# Designing a minibinder for the hydroxylase HNE_1625

The target is the PKHD-type hydroxylase HNE_1625 from Hyphomonas neptunium.

Target sequence: MIVIENILGQDVLTEVAAALRELRWEDGRNTAGATARRVKRNQQADLSSRTGSKVREVLLEAVKRHPVVEAYARPLKFAPPLISCSGEGDAYGLHIDNPVMGKGDARLRTDLSFTLFLSPPESYDGGELEIETVFKTESVKLPAGSMVIYPSTELHRVTPVTSGERFVFVGWIQSAIKDAAQRAILFDVTNLKAGLARRFPPGSPELLTLAKTESNLIRMWSDI

Starting binder: MYIVRQIPTDDDDEEAFEITKEDDDDPVYVFATPRPDGWDVTQRPEPDDEENAVPFFLPRYHS

In silico complex, binder last:
């Protein structure tokens, strides 16, 4: 998984905060799959308004234009994202997201989930995103304007909010690389290549072999 | 887990990022210039190390 700090600047956060005060809020269970619906207690913004459509566009563009999001996630498609609010007494119990979303040409496999935090972490209590791995549960509560991207293949929950309001922008990505382990290996190789440039000159056999390996892993594992 | 921080650049058209793996003391750096169909990217072991920069093109396959 990857954390991208400050994908939104302060001026964008101010604009978003103003927009959030204008939005209509609906029961969050309206967008949940059958398993998730039983454990979901939050609110979801109606993004069909002019203000809702604009704020969604601004936030999604920030994600889509980030070169490290592209390098890590290798996106082919983005699902329509959500803005959620969790207040006092709200929570989202342990679940897995739907493996397929959308209809017709907009249908996608959910390979990656992202959560872009819109509330300052000191402005609410609880509301940690907990992502279950084989040996560890990662607990994520980021500053406003920071984002986490993680495999949609993982069980996750949002811990109870006991005070304040947790606003997040949530979406899903179909990656060119379906397999989470292959995405992790490829990103490790990409970053290893950058680090080994400290020890080996440009055009060295070591860096050329590593570049060849990276390129051929992309050829072997990408489905575009 | 990886952590990505934006760092300052000298060029308004360029964005730069520090990438750190959790429990690793040696961050790497990515410098990206947007293009119509992706980014021109250089990777560096140090933020000011242009001599050891590793260039590549990062294509974008989504709108």
């Amino acid at each position: 998984m990857i954390v991208i700090e400050n994908i939104l600047g302060q001026d964008v956060l101010t604009e978003v905060a103003a927009a959030l005060r204008e939005l209509r809020w609906e029961d969050g269970r309206n967008t949940a799959g059958a398993t998730a619906r039983r454990v979901k207690r939050n609110q979801q913004a109606d993004l069909s308004s002019r203000t809702g459509s604009k704020v969604r566009e601004v936030l999604l563009e920030a994600v889509k234009r980030h070169p490290v999001v592209e390098a890590y996630a290798r996106p082919l498609k983005f699902a329509p994202p959500l803005i959620s609010c969790s207040g006092e007494g709200d929570a989202y119990g342990l679940h897995i997201d739907n493996p397929v979303m959308g209809k017709g040409d907009a249908r996608l496999r959910t390979d990656l989930s992202f959560t872009l935090f819109l509330s300052p972490p000191e402005s609410y209590d609880g509301g940690e995103l907990e992502i279950e791995t084989v040996f560890k549960t990662e607990s994520v509560k980021l500053p406003a304007g920071s984002m986490v991207i993680y495999p949609s293949t993982e069980l996750h929950r949002v811990t109870p909010v006991t005070s304040g309001e947790r606003f997040v922008f949530v979406g899903w990505i179909q990656s060119a690389i379906k397999d989470a382990a292959q995405r992790a290996i490829l990103f490790d190789v990409t970053n290893l290549k950058a680090g080994l440039a400290r020890r080996f000159p440009p055009g060295s056999p070591e860096l050329l072999t590593l570049a060849k390996t990276e390129s051929n892993l992309i050829r072997m594992w990408s489905d575009i | 887990m990886y952590i990505v921080r934006q760092i300052p650049t000298d060029d308004d058209d360029e964005e730069a990022f520090e990438i750190t793996k959790e429990d690793d003391d040696d961050p790497v750096y990515v410098f990206a210039t947007p293009r119509p169909d992706g980014w021109d990217v250089t990777q560096r072991p140090e933020p000011d190390d242009e001599e050891n920069a590793v260039p590549f093109f990062l294509p974008r396959y989504h709108s």

The site includes the target's N-terminal strand and helical stretches around K64–A71 and F187–R198. All structures and outcomes here are predicted by computation, not measured.

Each design modifies the best binder so far, called the reference. Substitutions are always in the binder, and their contact partners are in the target.

## Design 1: V30W and Q43L

Problem: V30 has no stable contact, while Q43 touches target A194 and hydrogen-bonds to the T190 backbone. How do V30W and Q43L change predicted affinity?

Solution: It rises, and this becomes the reference. W30 reaches from its strand to target V68, A71, F187 and T190 and hydrogen-bonds to N191. L43 lies against target T190, K193 and A194. Burying nonpolar surface across both helices probably helps, though neither substitution is tested alone.

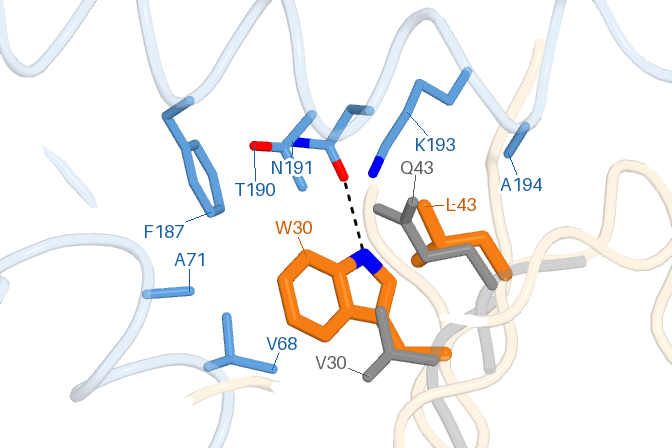
V30W and Q43L, with old side chains gray and new ones orange, beside target residues including V68, F187 and T190 in blue. Dashes in these pictures mark polar contacts in a single prediction; the text counts only contacts that most of the models share.

## Design 2: Q6E, P55S and Y61L

Problem: Q6 grazes target N6, P55 has no stable partner, and loop residue Y61 touches target I224. What is the predicted effect of Q6E, P55S and Y61L on binding?

Solution: Slightly positive, so all three carry forward. L61 meets target R74 and L76, and its backbone hydrogen-bonds to E70. E6 and S55 make no lasting contacts, so a better-seated tail is a plausible but unproven explanation.

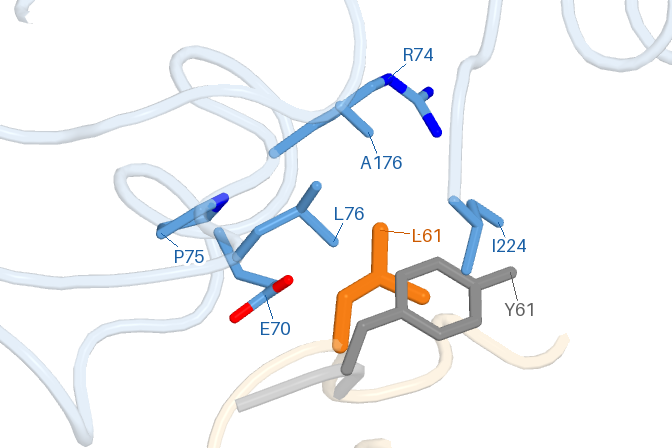
Y61L near target E70, R74, L76 and I224.

## Design 3: I3F, R5F and K21Y

Problem: I3 touches target E5, R5 grazes it, and K21 forms a salt bridge with target D188. With I3F, R5F and K21Y, does predicted binding remain the same?

Solution: Yes, roughly, and the reference stays. F3 meets target V3 and F5 meets E5, while Y21 has no lasting partner. The lost salt bridge may be dispensable, or offset by the new packing.

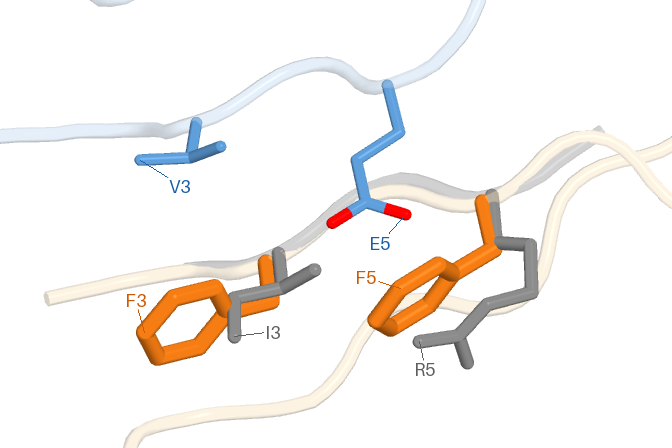
I3F and R5F beside target V3 and E5.

## Design 4: R44Y and V54I

Problem: R44 only brushes target A194, and V54 rests on target K193. Is the variant with R44Y and V54I predicted to at least match the reference?

Solution: No, it falls short. I54 adds target A197 and L207, and Y44 remains marginal, but binder L43 loses target T190 and K193. Replacing R44 may unsettle its strand neighbor.

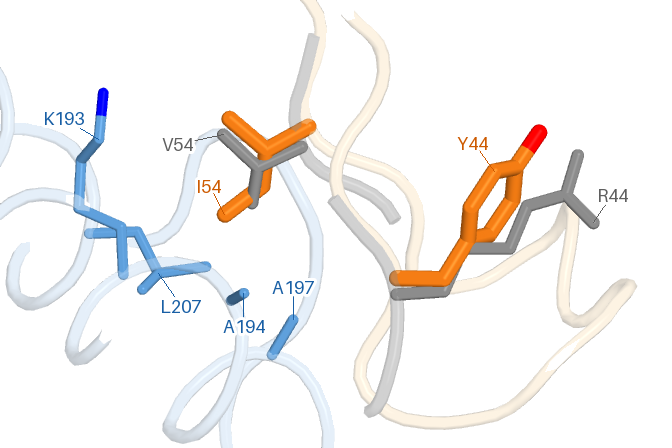
V54I and R44Y near target K193, A194, A197 and L207.

## Design 5: I19V and W39Y

Problem: I19 touches target V68 and F187, while W39 lies against target R65, P67 and E70. If I introduce I19V and W39Y, does predicted binding go down?

Solution: No, it goes up slightly, giving a new reference. V19 keeps the same partners. Y39 retains target P67 and E70 and hydrogen-bonds to the R65 backbone. A ring bearing a hydroxyl may suit this partly polar spot.

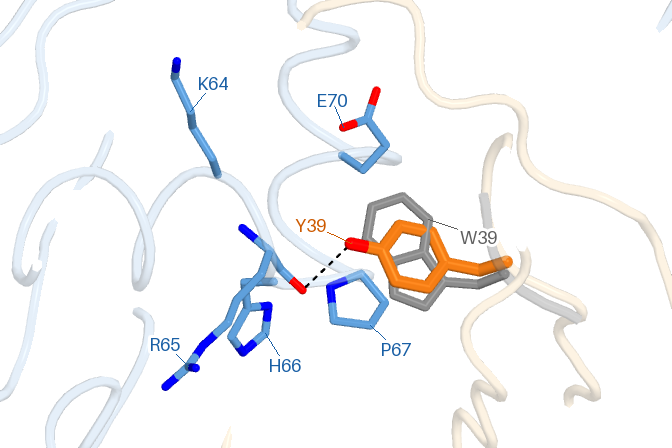
W39Y beside target R65, P67 and E70.

## Design 6: R44L and L61W

Problem: R44 grazes target A194, while L61 touches target L76 and hydrogen-bonds through its backbone to E70. How does predicted affinity respond to R44L and L61W?

Solution: It falls. W61 reaches target A176 and I224 but gives up the hydrogen bond. L44 remains marginal, and binder L43 again loses contacts. Either disturbance could be responsible.

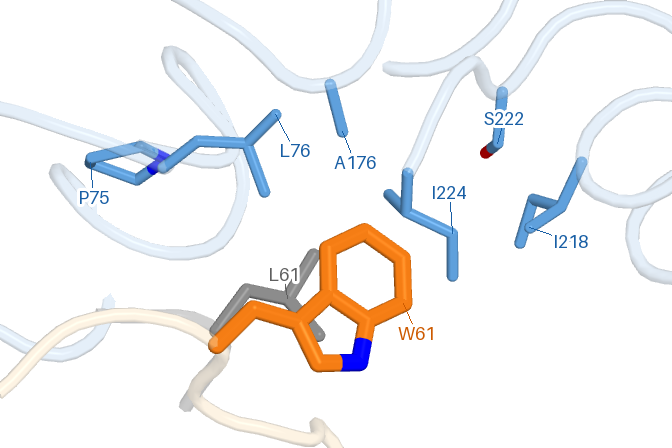
L61W near target L76, A176 and I224.

## Design 7: I3Y and F56E

Problem: I3 contacts target E5, and F56 covers target T190 and K193. What is the predicted effect of I3Y and F56E on binding?

Solution: Neutral, so neither is kept. Y3 shifts to target V3. E56 forms a salt bridge with target K193 but also approaches E214, so attraction and repulsion may cancel.

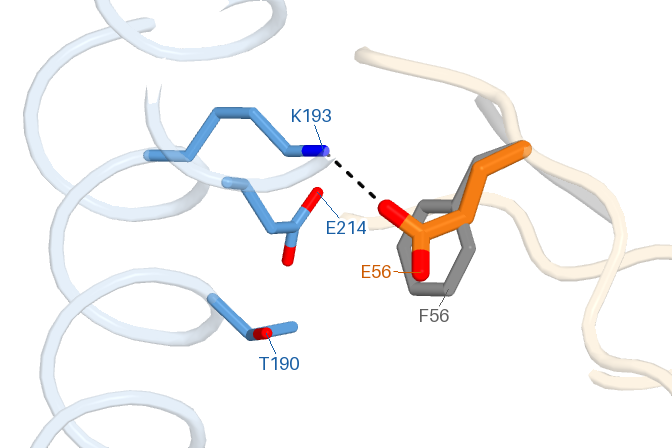
F56E near target T190, K193 and E214.

## Design 8: A32K and P45F

Problem: A32 sits against target P67, and loop residue P45 against target R198. With only A32K and P45F changed, does predicted binding stay the same?

Solution: No, it decreases sharply. K32 hydrogen-bonds to the backbone of target R65 but brings like charges together, while F45 still touches R198. Repulsion, crowding or losing proline's stiffness could each contribute.

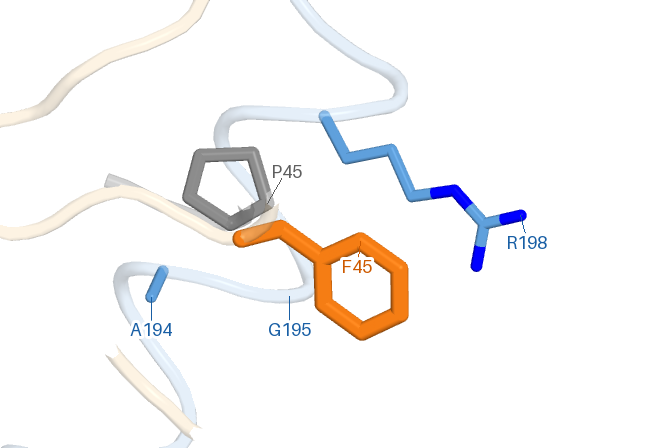
P45F beside target A194, G195 and R198.

## Design 9: Y2F and L58R

Problem: Y2 pairs with the target's N-terminal strand, touches F187 and hydrogen-bonds to D188. L58 contacts target E70 and A71. Is the variant with Y2F and L58R expected to bind at least as well as the reference?

Solution: No, it falls short. F2 keeps the pairing but lacks the hydroxyl that bonds to target D188. R58 gains a salt bridge with target E214 but sits near positive R74. Both the missing bond and the repulsion may matter.

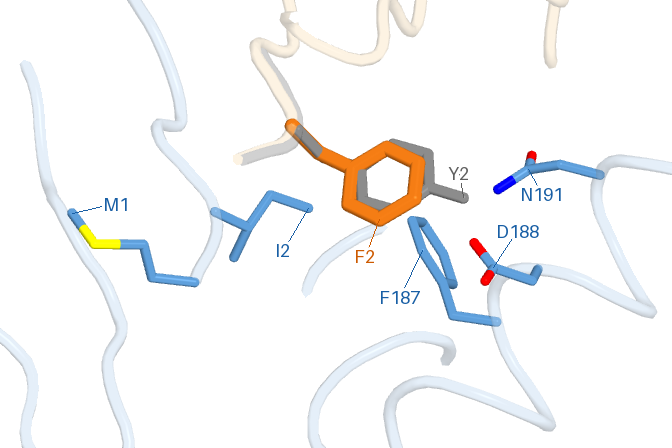
Y2F near target I2, F187 and D188.

## Design 10: I3T, D26E and V54I

Problem: I3 touches target E5, D26 has no stable partner, and V54 meets target K193 and L207. Do I3T, D26E and V54I lower predicted binding?

Solution: No, it holds steady, and the reference stays. T3 keeps target E5, E26 forms a salt bridge with R198, and I54 adds A197. Losses elsewhere, including binder R5's bridge to target E5, may offset these gains.

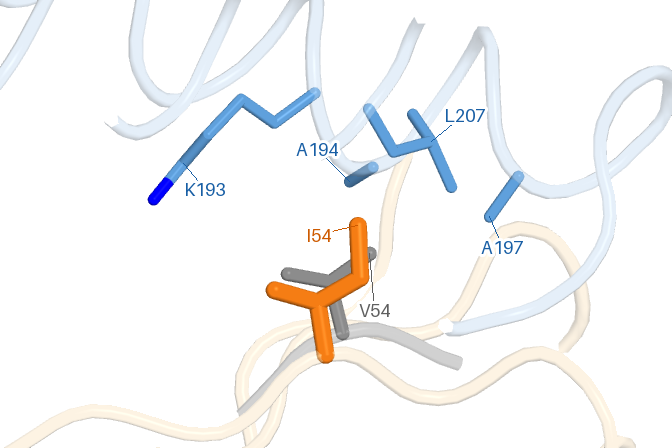
V54I beside target K193, A197 and L207.

## Design 11: V54E and H62R

Problem: V54 touches target K193 and L207. H62 nestles among target K64, P75, L76 and F78 and hydrogen-bonds to E70. How do V54E and H62R change predicted affinity?

Solution: It holds steady, and neither is kept. E54 retains the same partners. R62 trades the bond to target E70 for bonds to the K64 and P75 backbones, perhaps compensating for like charge near K64.

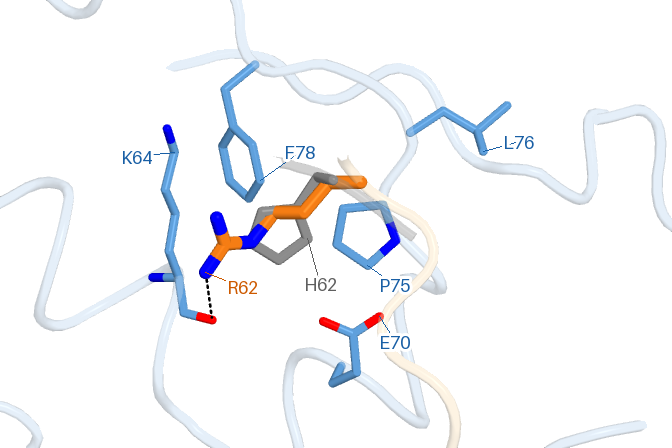
H62R among target K64, E70, P75 and F78.

## Design 12: V19I, W30L and E46D

Problem: V19 touches target V68 and F187, W30 spans both helices, and E46 forms a salt bridge with target R198. What is the predicted effect of V19I, W30L and E46D on binding?

Solution: Negative. I19 keeps only target F187, L30 merely brushes P67 and A71, and D46 scarcely reaches R198. Losing tryptophan's broad coverage is a likely cause, although it is not isolated.

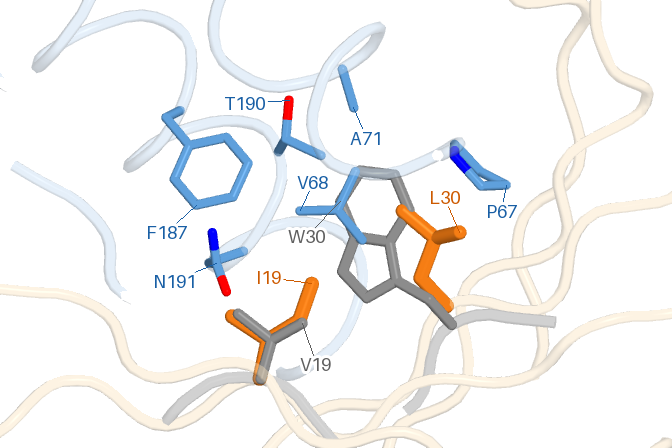
W30L and V19I near target V68, A71, F187 and N191.

## Design 13: F17L, K21H and S63D

Problem: F17 covers target H66, P67 and V68, K21 pairs with target D188, and the S63 backbone hydrogen-bonds to target K64. With F17L, K21H and S63D, is predicted binding unchanged?

Solution: No, it decreases. L17 retains only target H66, H21 loses the salt bridge, and D63 keeps the backbone bond. Design 3 tolerates losing that bridge, so the missing aromatic ring seems the likelier cause.

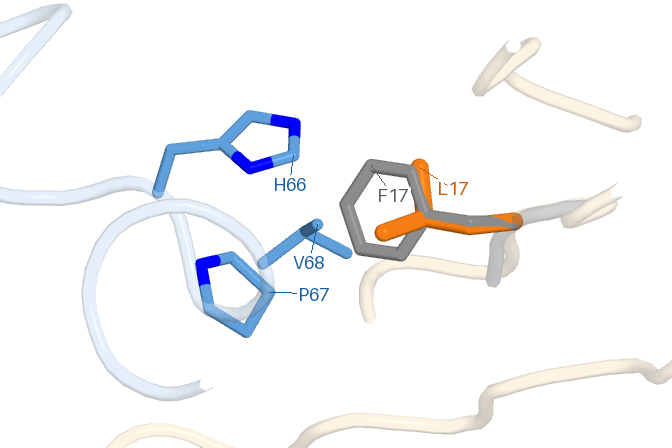
F17L beside target H66, P67 and V68.

## Design 14: F17L, E46D and H62R

Problem: F17 covers target H66–V68, E46 pairs with target R198, and H62 bonds to target E70. Do F17L, E46D and H62R keep predicted binding at least level with the reference?

Solution: No, it falls short. D46 keeps its salt bridge here, and R62 sits much as in design 11. L17 again loses target P67 and V68, strengthening the suspicion that the ring matters.

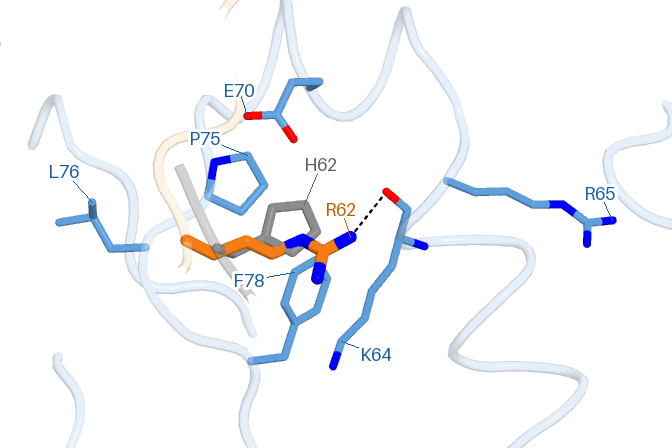
H62R near target K64, P75, L76 and F78.

## Design 15: V4M and H62M

Problem: V4 pairs with the target strand and touches I2, I4 and V68, while H62 bonds to target E70. If I introduce V4M and H62M, does predicted binding go down?

Solution: Yes, it drops. M4 keeps the pairing but trades target I2 for H66, and binder V19 and W30 lose target V68, suggesting crowding. M62 preserves packing but loses the hydrogen bond, which may also contribute.

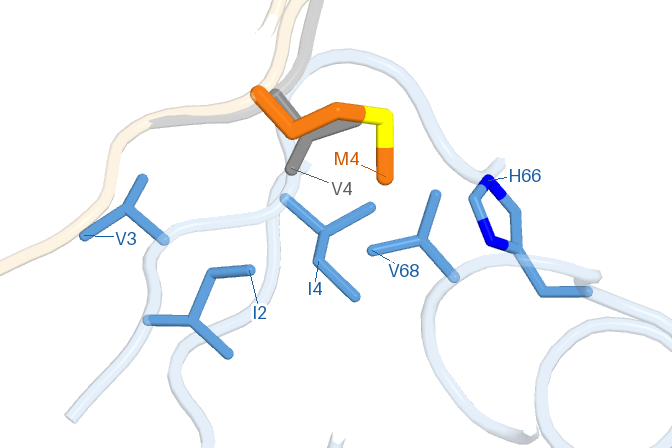
V4M near target I2, I4, H66 and V68.

## The overall best design

Design 5 carries I19V and W39Y along with the earlier V30W, Q43L, Q6E, P55S and Y61L. It is predicted to bind far better than the start, with a confidently modelled interface.

Final binder: MYIVREIPTDDDDEEAFEVTKEDDDDPVYWFATPRPDGYDVTLRPEPDDEENAVSFFLPRLHS

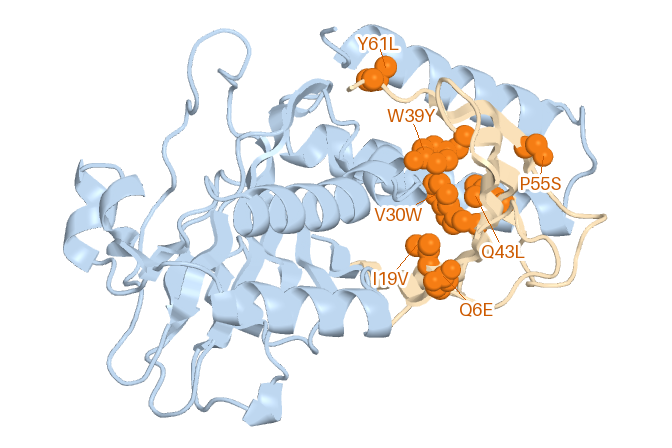
The final complex, with the target pale blue, the binder pale orange and substituted side chains as orange spheres.

## What this target wants

The predictions favor backbone pairing with the target's N-terminal strand, using tyrosine at binder position 2 and compact valine at 4. Over the helices they favor nonpolar coverage from binder F17, W30 and L43, with V19 and Y39 alongside. In the tail they favor leucine at 61 and a hydrogen-bonding side chain at 62. Binder positions 3 and 54 appear more tolerant.

Because substitutions come in groups, individual preferences remain inferences. The predictions discourage shrinking binder residues 17 or 30, replacing R44 or P45, and placing positive charge at 32 or 58, near target R65 and R74. A new salt bridge does not by itself signal better predicted binding, so check what packing is lost around it.